Target, the sulfur carrier protein ThiS: MIAIKVNQEDHHILENITLQEFVENLKIQTNGIAIAINNTVVKKTDWSSRLLQNNDDILIIKSTQGG

Starting design, a nanobody numbered sequentially along its chain: EVQLQASGGGLVQAGGSLRLSCAASGRTSSIGTMAWFRQAPGKEREFVTAIIWSDGRTSYTDSVKGRFTISRDNAKNTVYLEMNSLKPEDTAVYYCATHGKSKNPYRLDEPDFDYWGQGTQVTVSS

Predicted starting complex, target first:
Amino acid sequence: MIAIKVNQEDHHILENITLQEFVENLKIQTNGIAIAINNTVVKKTDWSSRLLQNNDDILIIKSTQGG
Amino acid sequence: EVQLQASGGGLVQAGGSLRLSCAASGRTSSIGTMAWFRQAPGKEREFVTAIIWSDGRTSYTDSVKGRFTISRDNAKNTVYLEMNSLKPEDTAVYYCATHGKSKNPYRLDEPDFDYWGQGTQVTVSS
């Protein structure tokens, strides 16, 4: 297993998963979100090719809208 | 609503082998990930291994890699833990645990697991 940060919280996850696989299983709407890993935005078209690695620092940024 | 029953523990000499089983019943169609945790006397419960139900991918804590193997039998809703080359530090109560499809199946932290079996004692004598 690997250790990562998600929005500054420590988590342990399965190794060898992609960012796309991880996000799909968060049960959130993905339109209107952006994701940075290690302070670099990962384009949505790259989510399926970005393998999560030990010590990745993941920031999930939601679009803020009323309601 | 998922019931877990762990079995197969016992007393074994160092270097020996054991096979643990964890059978799930109840709402088994909701199983996402099954895992083994262990708790030694005076220590916090720790992750040992997990298997993702949908695709069979596995993860292990470093101290058991190469010695322990998790496997599944989907038809029986059962996971197995083959433990080889056992050491005295493997002595613990072994718990099986699961979390459902509604959670991210790739998360392996203890609070992510909703249903827990009673545990089975493994004792490895030196």

The site on ThiS comprised Met1, the stretch from Asp10 to Ile17, the helical residues Glu21, Phe22, Asn25 and Leu26, and Lys27. The nanobody met it mainly through CDR2 and CDR3. All structures and effects on binding were computed, not measured.

## Candidate 1

D55N changed a CDR2 residue without steady target contact, and S102D a CDR3 residue grazing target Lys27. Predicted binding was essentially unchanged, and neither mutation was kept. Asp102 still only grazed Lys27, so its charge apparently gained little.

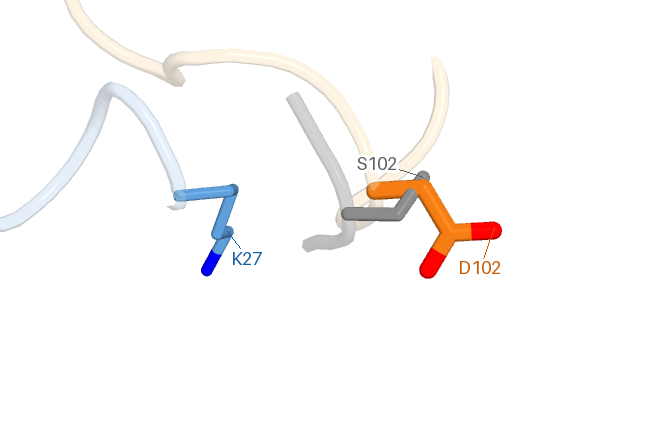
S102D beside target Lys27, with the old side chain gray, the new one orange and target residues blue. Throughout, dashed lines are the polar contacts of just the one model drawn; the discussion ignores those that don't recur across predictions.

## Candidate 2

K101P and D112V replaced charged CDR3 residues that lacked steady target contacts. The modelled interface improved, and this became the running best. Pro101 brushed target Lys27, Val112 stayed uninvolved, and binder Arg107 lost its hydrogen bond to target His11. These contacts did not explain the gain, though proline may have stiffened the loop.

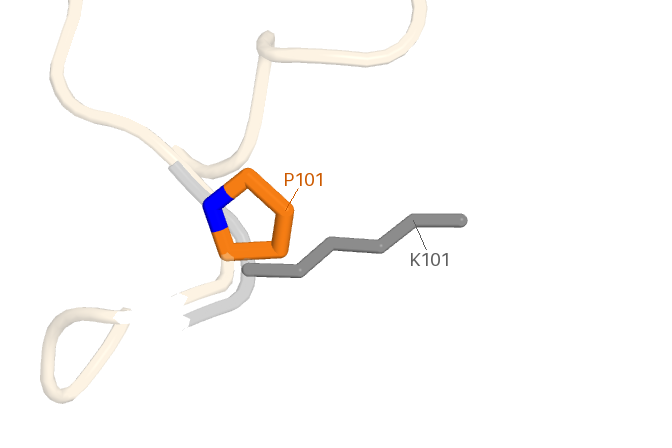
K101P, with no target residue close enough to draw.

## Candidate 3

N104V and D109N altered CDR3, where Asn104 rested against target Asn25 and Asp109 hydrogen-bonded to target His12. Predicted binding was far weaker, and both were discarded. No reliable pose emerged; losing either the amide at 104 or the charge at 109 could have been responsible.

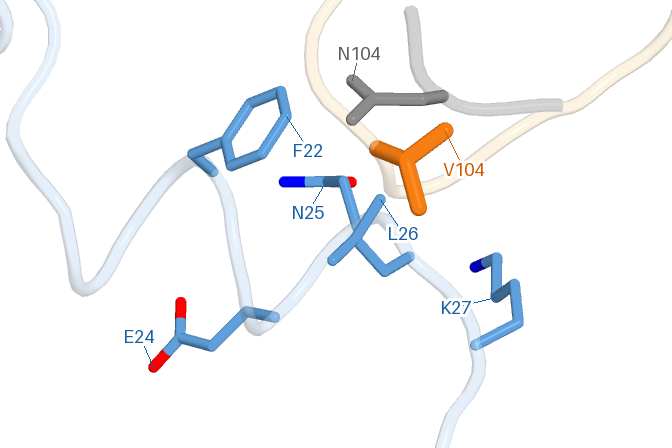
N104V overlaid on the earlier pose, near target Phe22, Asn25 and Leu26.

## Candidate 4

H99F changed a CDR3 residue without steady contact, while R107V shortened one lying against target His11. The pair was predicted to stabilize the complex and joined the running best. Phe99 made no steady contact, Val107 lightly touched target His12, Ile13 and Phe22, and binder Asp109 gained a hydrogen bond to His11. Removing arginine may have freed that histidine.

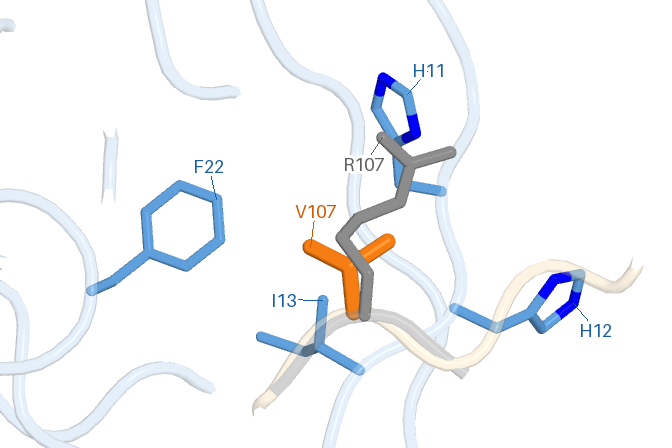
R107V near target His11, His12, Ile13 and Phe22.

## Candidate 5

S102D was retried beside target Lys27, with V107R reversing the valine near target His12, Ile13 and Phe22. The candidate was inferior by the score and was dropped. Arg107 returned to target His11, and binder Asp109 lost its bond there. Since S102D had appeared harmless in candidate 1, arginine was the likelier cause.

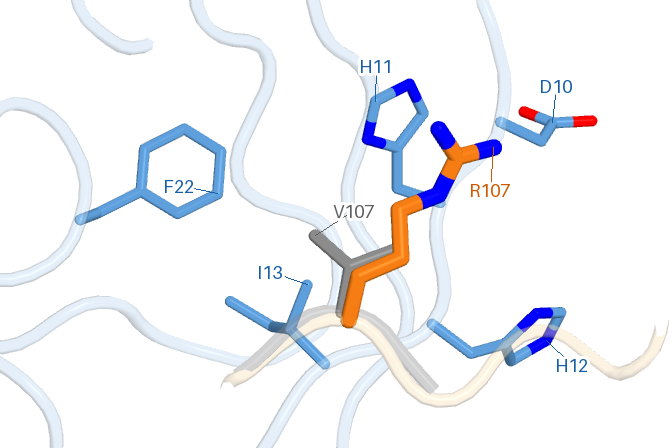
V107R near target His11, His12, Ile13 and Phe22.

## Candidate 6

R57F replaced a CDR2 arginine that lay against target Leu14 and formed a salt bridge with Glu21. P105H replaced a CDR3 proline resting on target Asn25. The modelled interface deteriorated sharply, so the running best stood. Phe57 retained the Leu14 contact and His105 added hydrogen bonds to Asn25, but these apparently could not offset the lost salt bridge.

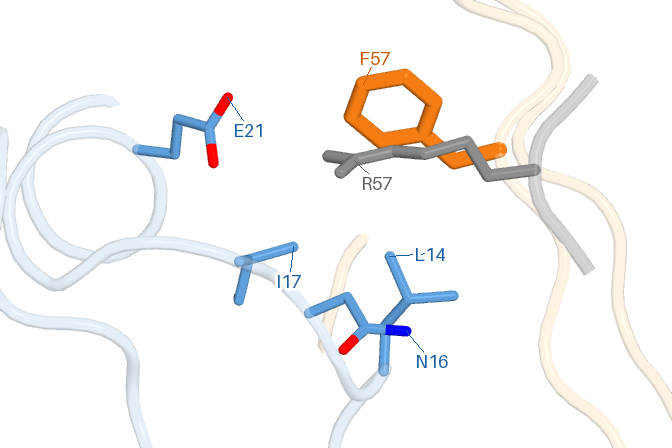
R57F near target Leu14, Ile17 and Glu21.

## Candidate 7

R57Y removed the charge facing target Glu21, and D109L the carboxylate bonded to target His11 and His12. Predicted affinity was much lower, and neither was retained. The model could not place the nanobody confidently, plausibly because two polar anchors had disappeared together.

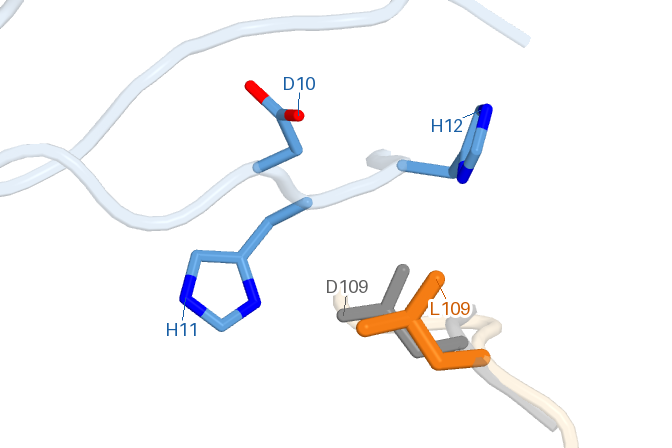
D109L overlaid on the earlier pose, near target Asp10, His11 and His12.

## Candidate 8

S59D altered a CDR2 serine hydrogen-bonded to target Glu15 and the Met1 backbone. N104L replaced the amide bonded to the backbone of target Phe22 and Asn25. The pair was predicted to destabilize the complex greatly and was rejected. Asp59 made backbone bonds but brought negative charge close to Glu15, while Leu104 contacted target Asn25 and Leu26 without hydrogen bonding. Both changes probably contributed.

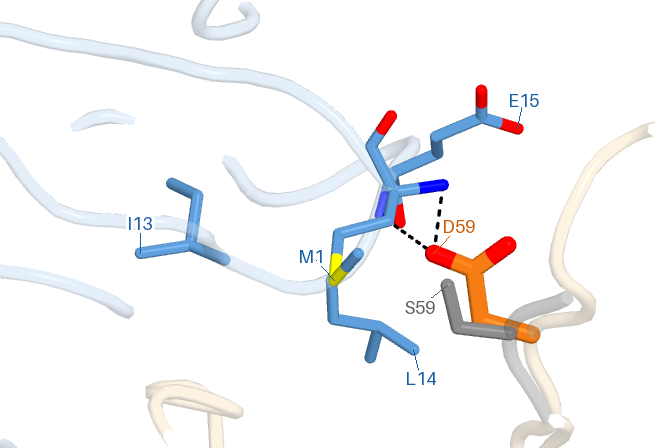
S59D near target Met1, Leu14 and Glu15.

## Candidate 9

I52L changed a CDR2 residue just reaching target Leu14, and D109T the partner of target His11 and His12. The result was far inferior by the score and was set aside. With no dependable pose, the cause remained uncertain, although short, neutral threonine seemed unlikely to reproduce the aspartate's bonds.

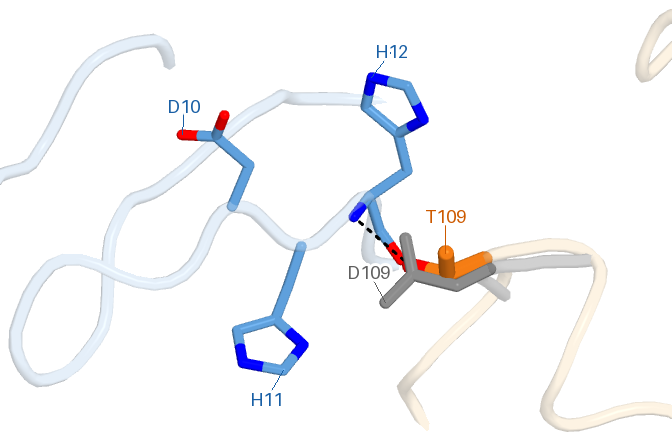
D109T near target Asp10, His11 and His12.

## Candidate 10

Y106V removed a CDR3 ring lying across target Leu14, Ile17 and Asn25, while D109E lengthened the acid bonded to target His11 and His12. Predicted binding weakened greatly, leaving the running best in place. No credible pose formed. Valine may have left the hydrophobic patch uncovered, or glutamate may have overshot the histidines.

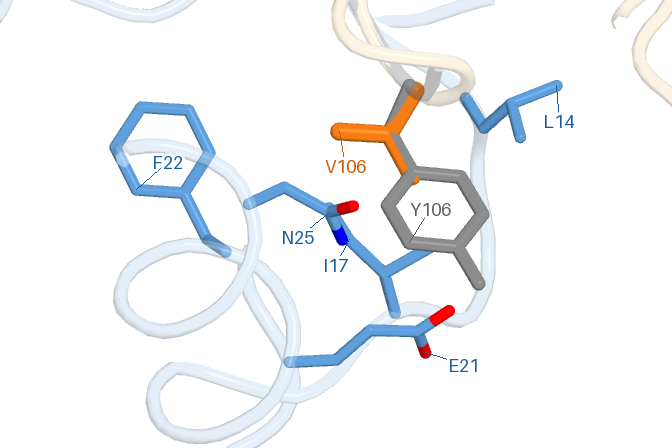
Y106V near target Leu14, Ile17, Glu21, Phe22 and Asn25.

## Candidate 11

R57M neutralized the partner of target Glu21. L108N replaced a CDR3 leucine nestled against target Met1 and Ile13, its backbone bonded to that of His12. The modelled interface deteriorated severely, and both were dropped. The pose became uncertain, consistent with losing a salt bridge, hydrophobic packing or both.

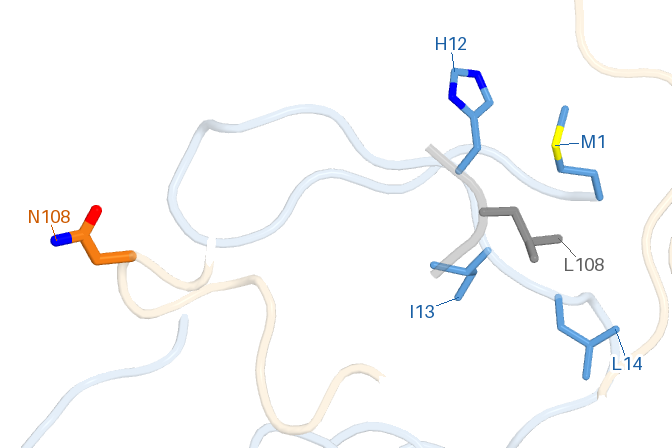
L108N overlaid on the earlier pose, near target Met1, His12, Ile13 and Leu14.

## Candidate 12

T58F enlarged a CDR2 residue skimming target Leu14 and Glu15, and S59R the serine bonded to target Met1 and Glu15. Predicted affinity fell steeply, and neither was kept. Phe58 only grazed Leu14. Arg59 formed a salt bridge with Glu15 but lost the Met1 backbone bond, and binder Leu108 shifted from target Ile13 to Leu14. The added bulk may have disturbed the fit.

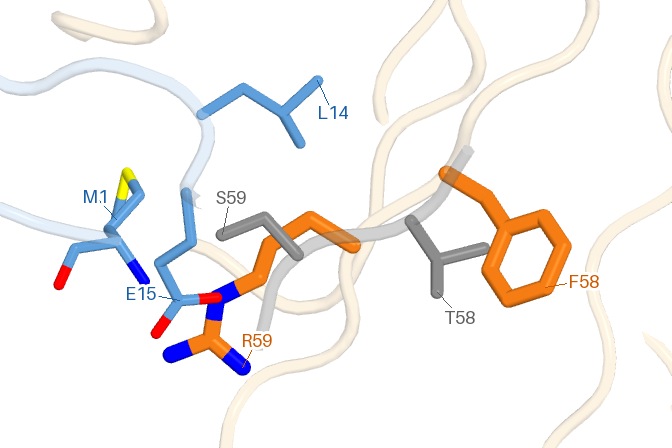
S59R and T58F near target Met1, Leu14 and Glu15.

## Candidate 13

P105I replaced the proline against target Asn25, and Y106F removed the hydroxyl from the ring covering target Leu14, Ile17 and Asn25. Predicted binding was stronger, making this the running best. Ile105 touched Asn25 only lightly, Phe106 kept its contacts and added target Glu21, and binder Ile52 settled against Leu14. The less polar ring may have seated better, but neither mutation was tested alone.

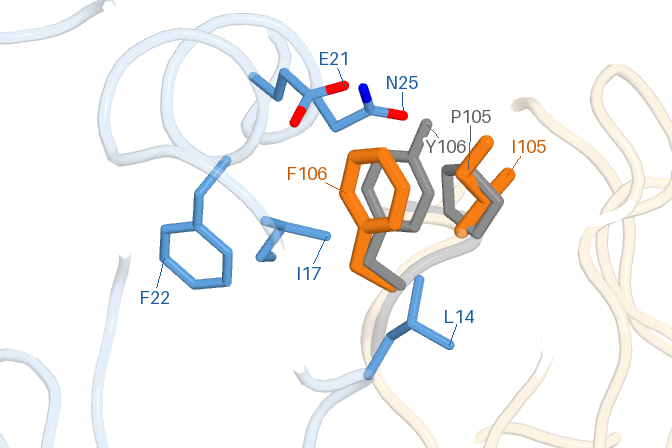
Y106F and P105I near target Leu14, Ile17, Glu21, Phe22 and Asn25.

## Candidate 14

I105Q and L108Q put glutamines where Ile105 brushed target Asn25 and Leu108 contacted target Met1 and Ile13. The candidate was far inferior by the score and was discarded. Gln105 rested on Asn25, while Gln108 kept its backbone bond but traded Met1 and Ile13 for target Leu14. Target Glu15 lost its bond to binder Ser59 and lay near binder Lys65 and Asp62. Losing the leucine's packing probably shifted the interface.

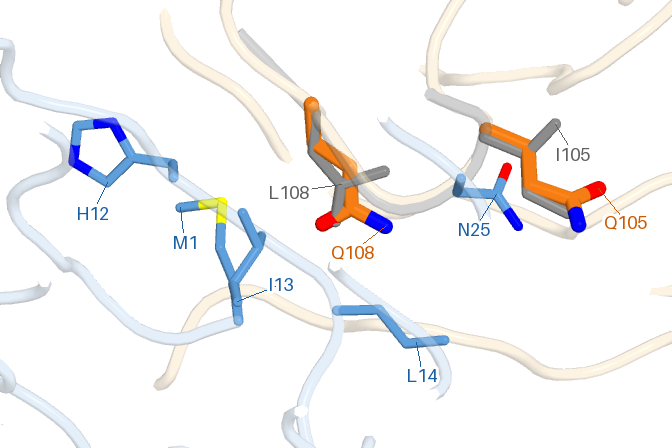
L108Q and I105Q near target Met1, Ile13, Leu14 and Asn25.

## Candidate 15

S59R again replaced the serine bonded to target Met1 and Glu15, and F106T removed the ring over target Leu14, Ile17, Glu21 and Asn25. The pair was predicted to destabilize the complex severely and was not adopted. No trustworthy pose resulted; crowding at 59 and lost coverage at 106 were both plausible causes.

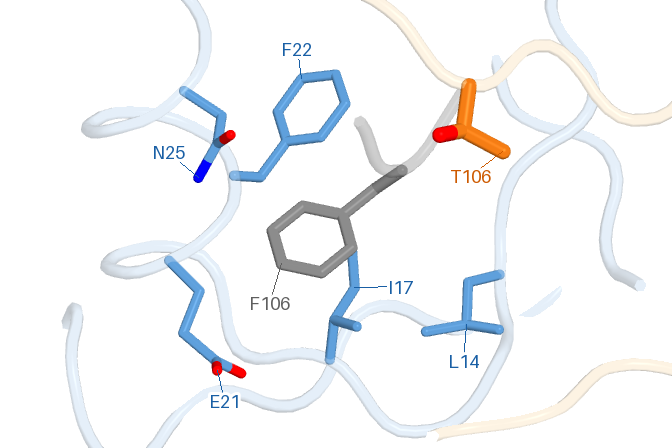
F106T overlaid on the earlier pose, near target Leu14, Ile17, Glu21, Phe22 and Asn25.

## Candidate 16

R57M removed the salt bridge to target Glu21, and N104L the amide bonded to the target Phe22 backbone. Predicted affinity was far lower, and the running best stood. The model found no convincing placement, perhaps because neither hydrophobic replacement could supply those polar bonds.

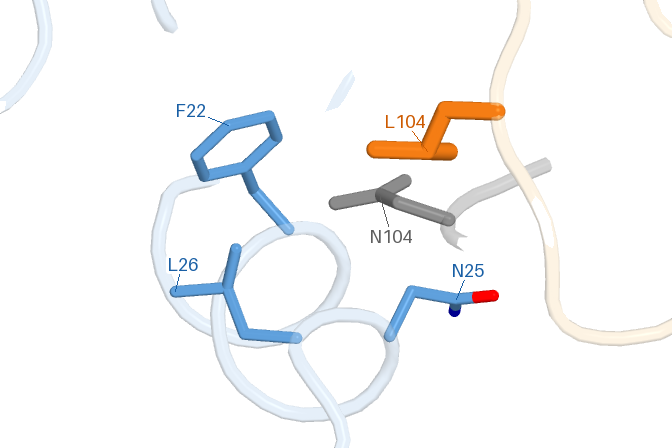
N104L overlaid on the earlier pose, near target Phe22, Asn25 and Leu26.

## Final design

Candidate 13 was the overall best, carrying H99F, K101P, P105I, Y106F, R107V and D112V, all in CDR3. Its modelled interface was confident, included a backbone hydrogen bond from Pro101 to target Lys27, and was far superior to the start.

Final sequence: EVQLQASGGGLVQAGGSLRLSCAASGRTSSIGTMAWFRQAPGKEREFVTAIIWSDGRTSYTDSVKGRFTISRDNAKNTVYLEMNSLKPEDTAVYYCATFGPSKNIFVLDEPVFDYWGQGTQVTVSS

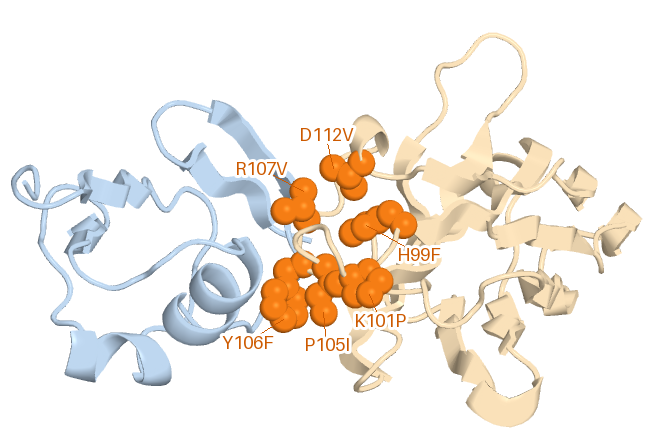
The final complex, with the target pale blue, the binder pale orange and mutated side chains as orange spheres.

## What the predictions favored

The predictions favored a hydrophobic center: an aromatic ring at binder position 106 over target Leu14 and Ile17, and leucine at 108 against target Met1 and Ile13. Backbone hydrogen bonds held these residues to target Leu14 and His12, while framework Phe47 and Tyr60 met target Met1.

Around that center, the favored binder residues were Arg57 for target Glu21, a small neutral Ser59 for Met1 and Glu15, Asn104 for the Phe22 backbone, and Asp109 for His11 and His12. Valine appeared preferable to arginine at 107.

Changes to avoid were removing the charge at 57, adding bulk or charge at 59, making 104 hydrophobic, shrinking 106, making 108 polar and replacing Asp109. Because mutations always came in pairs, these individual preferences remained inferences.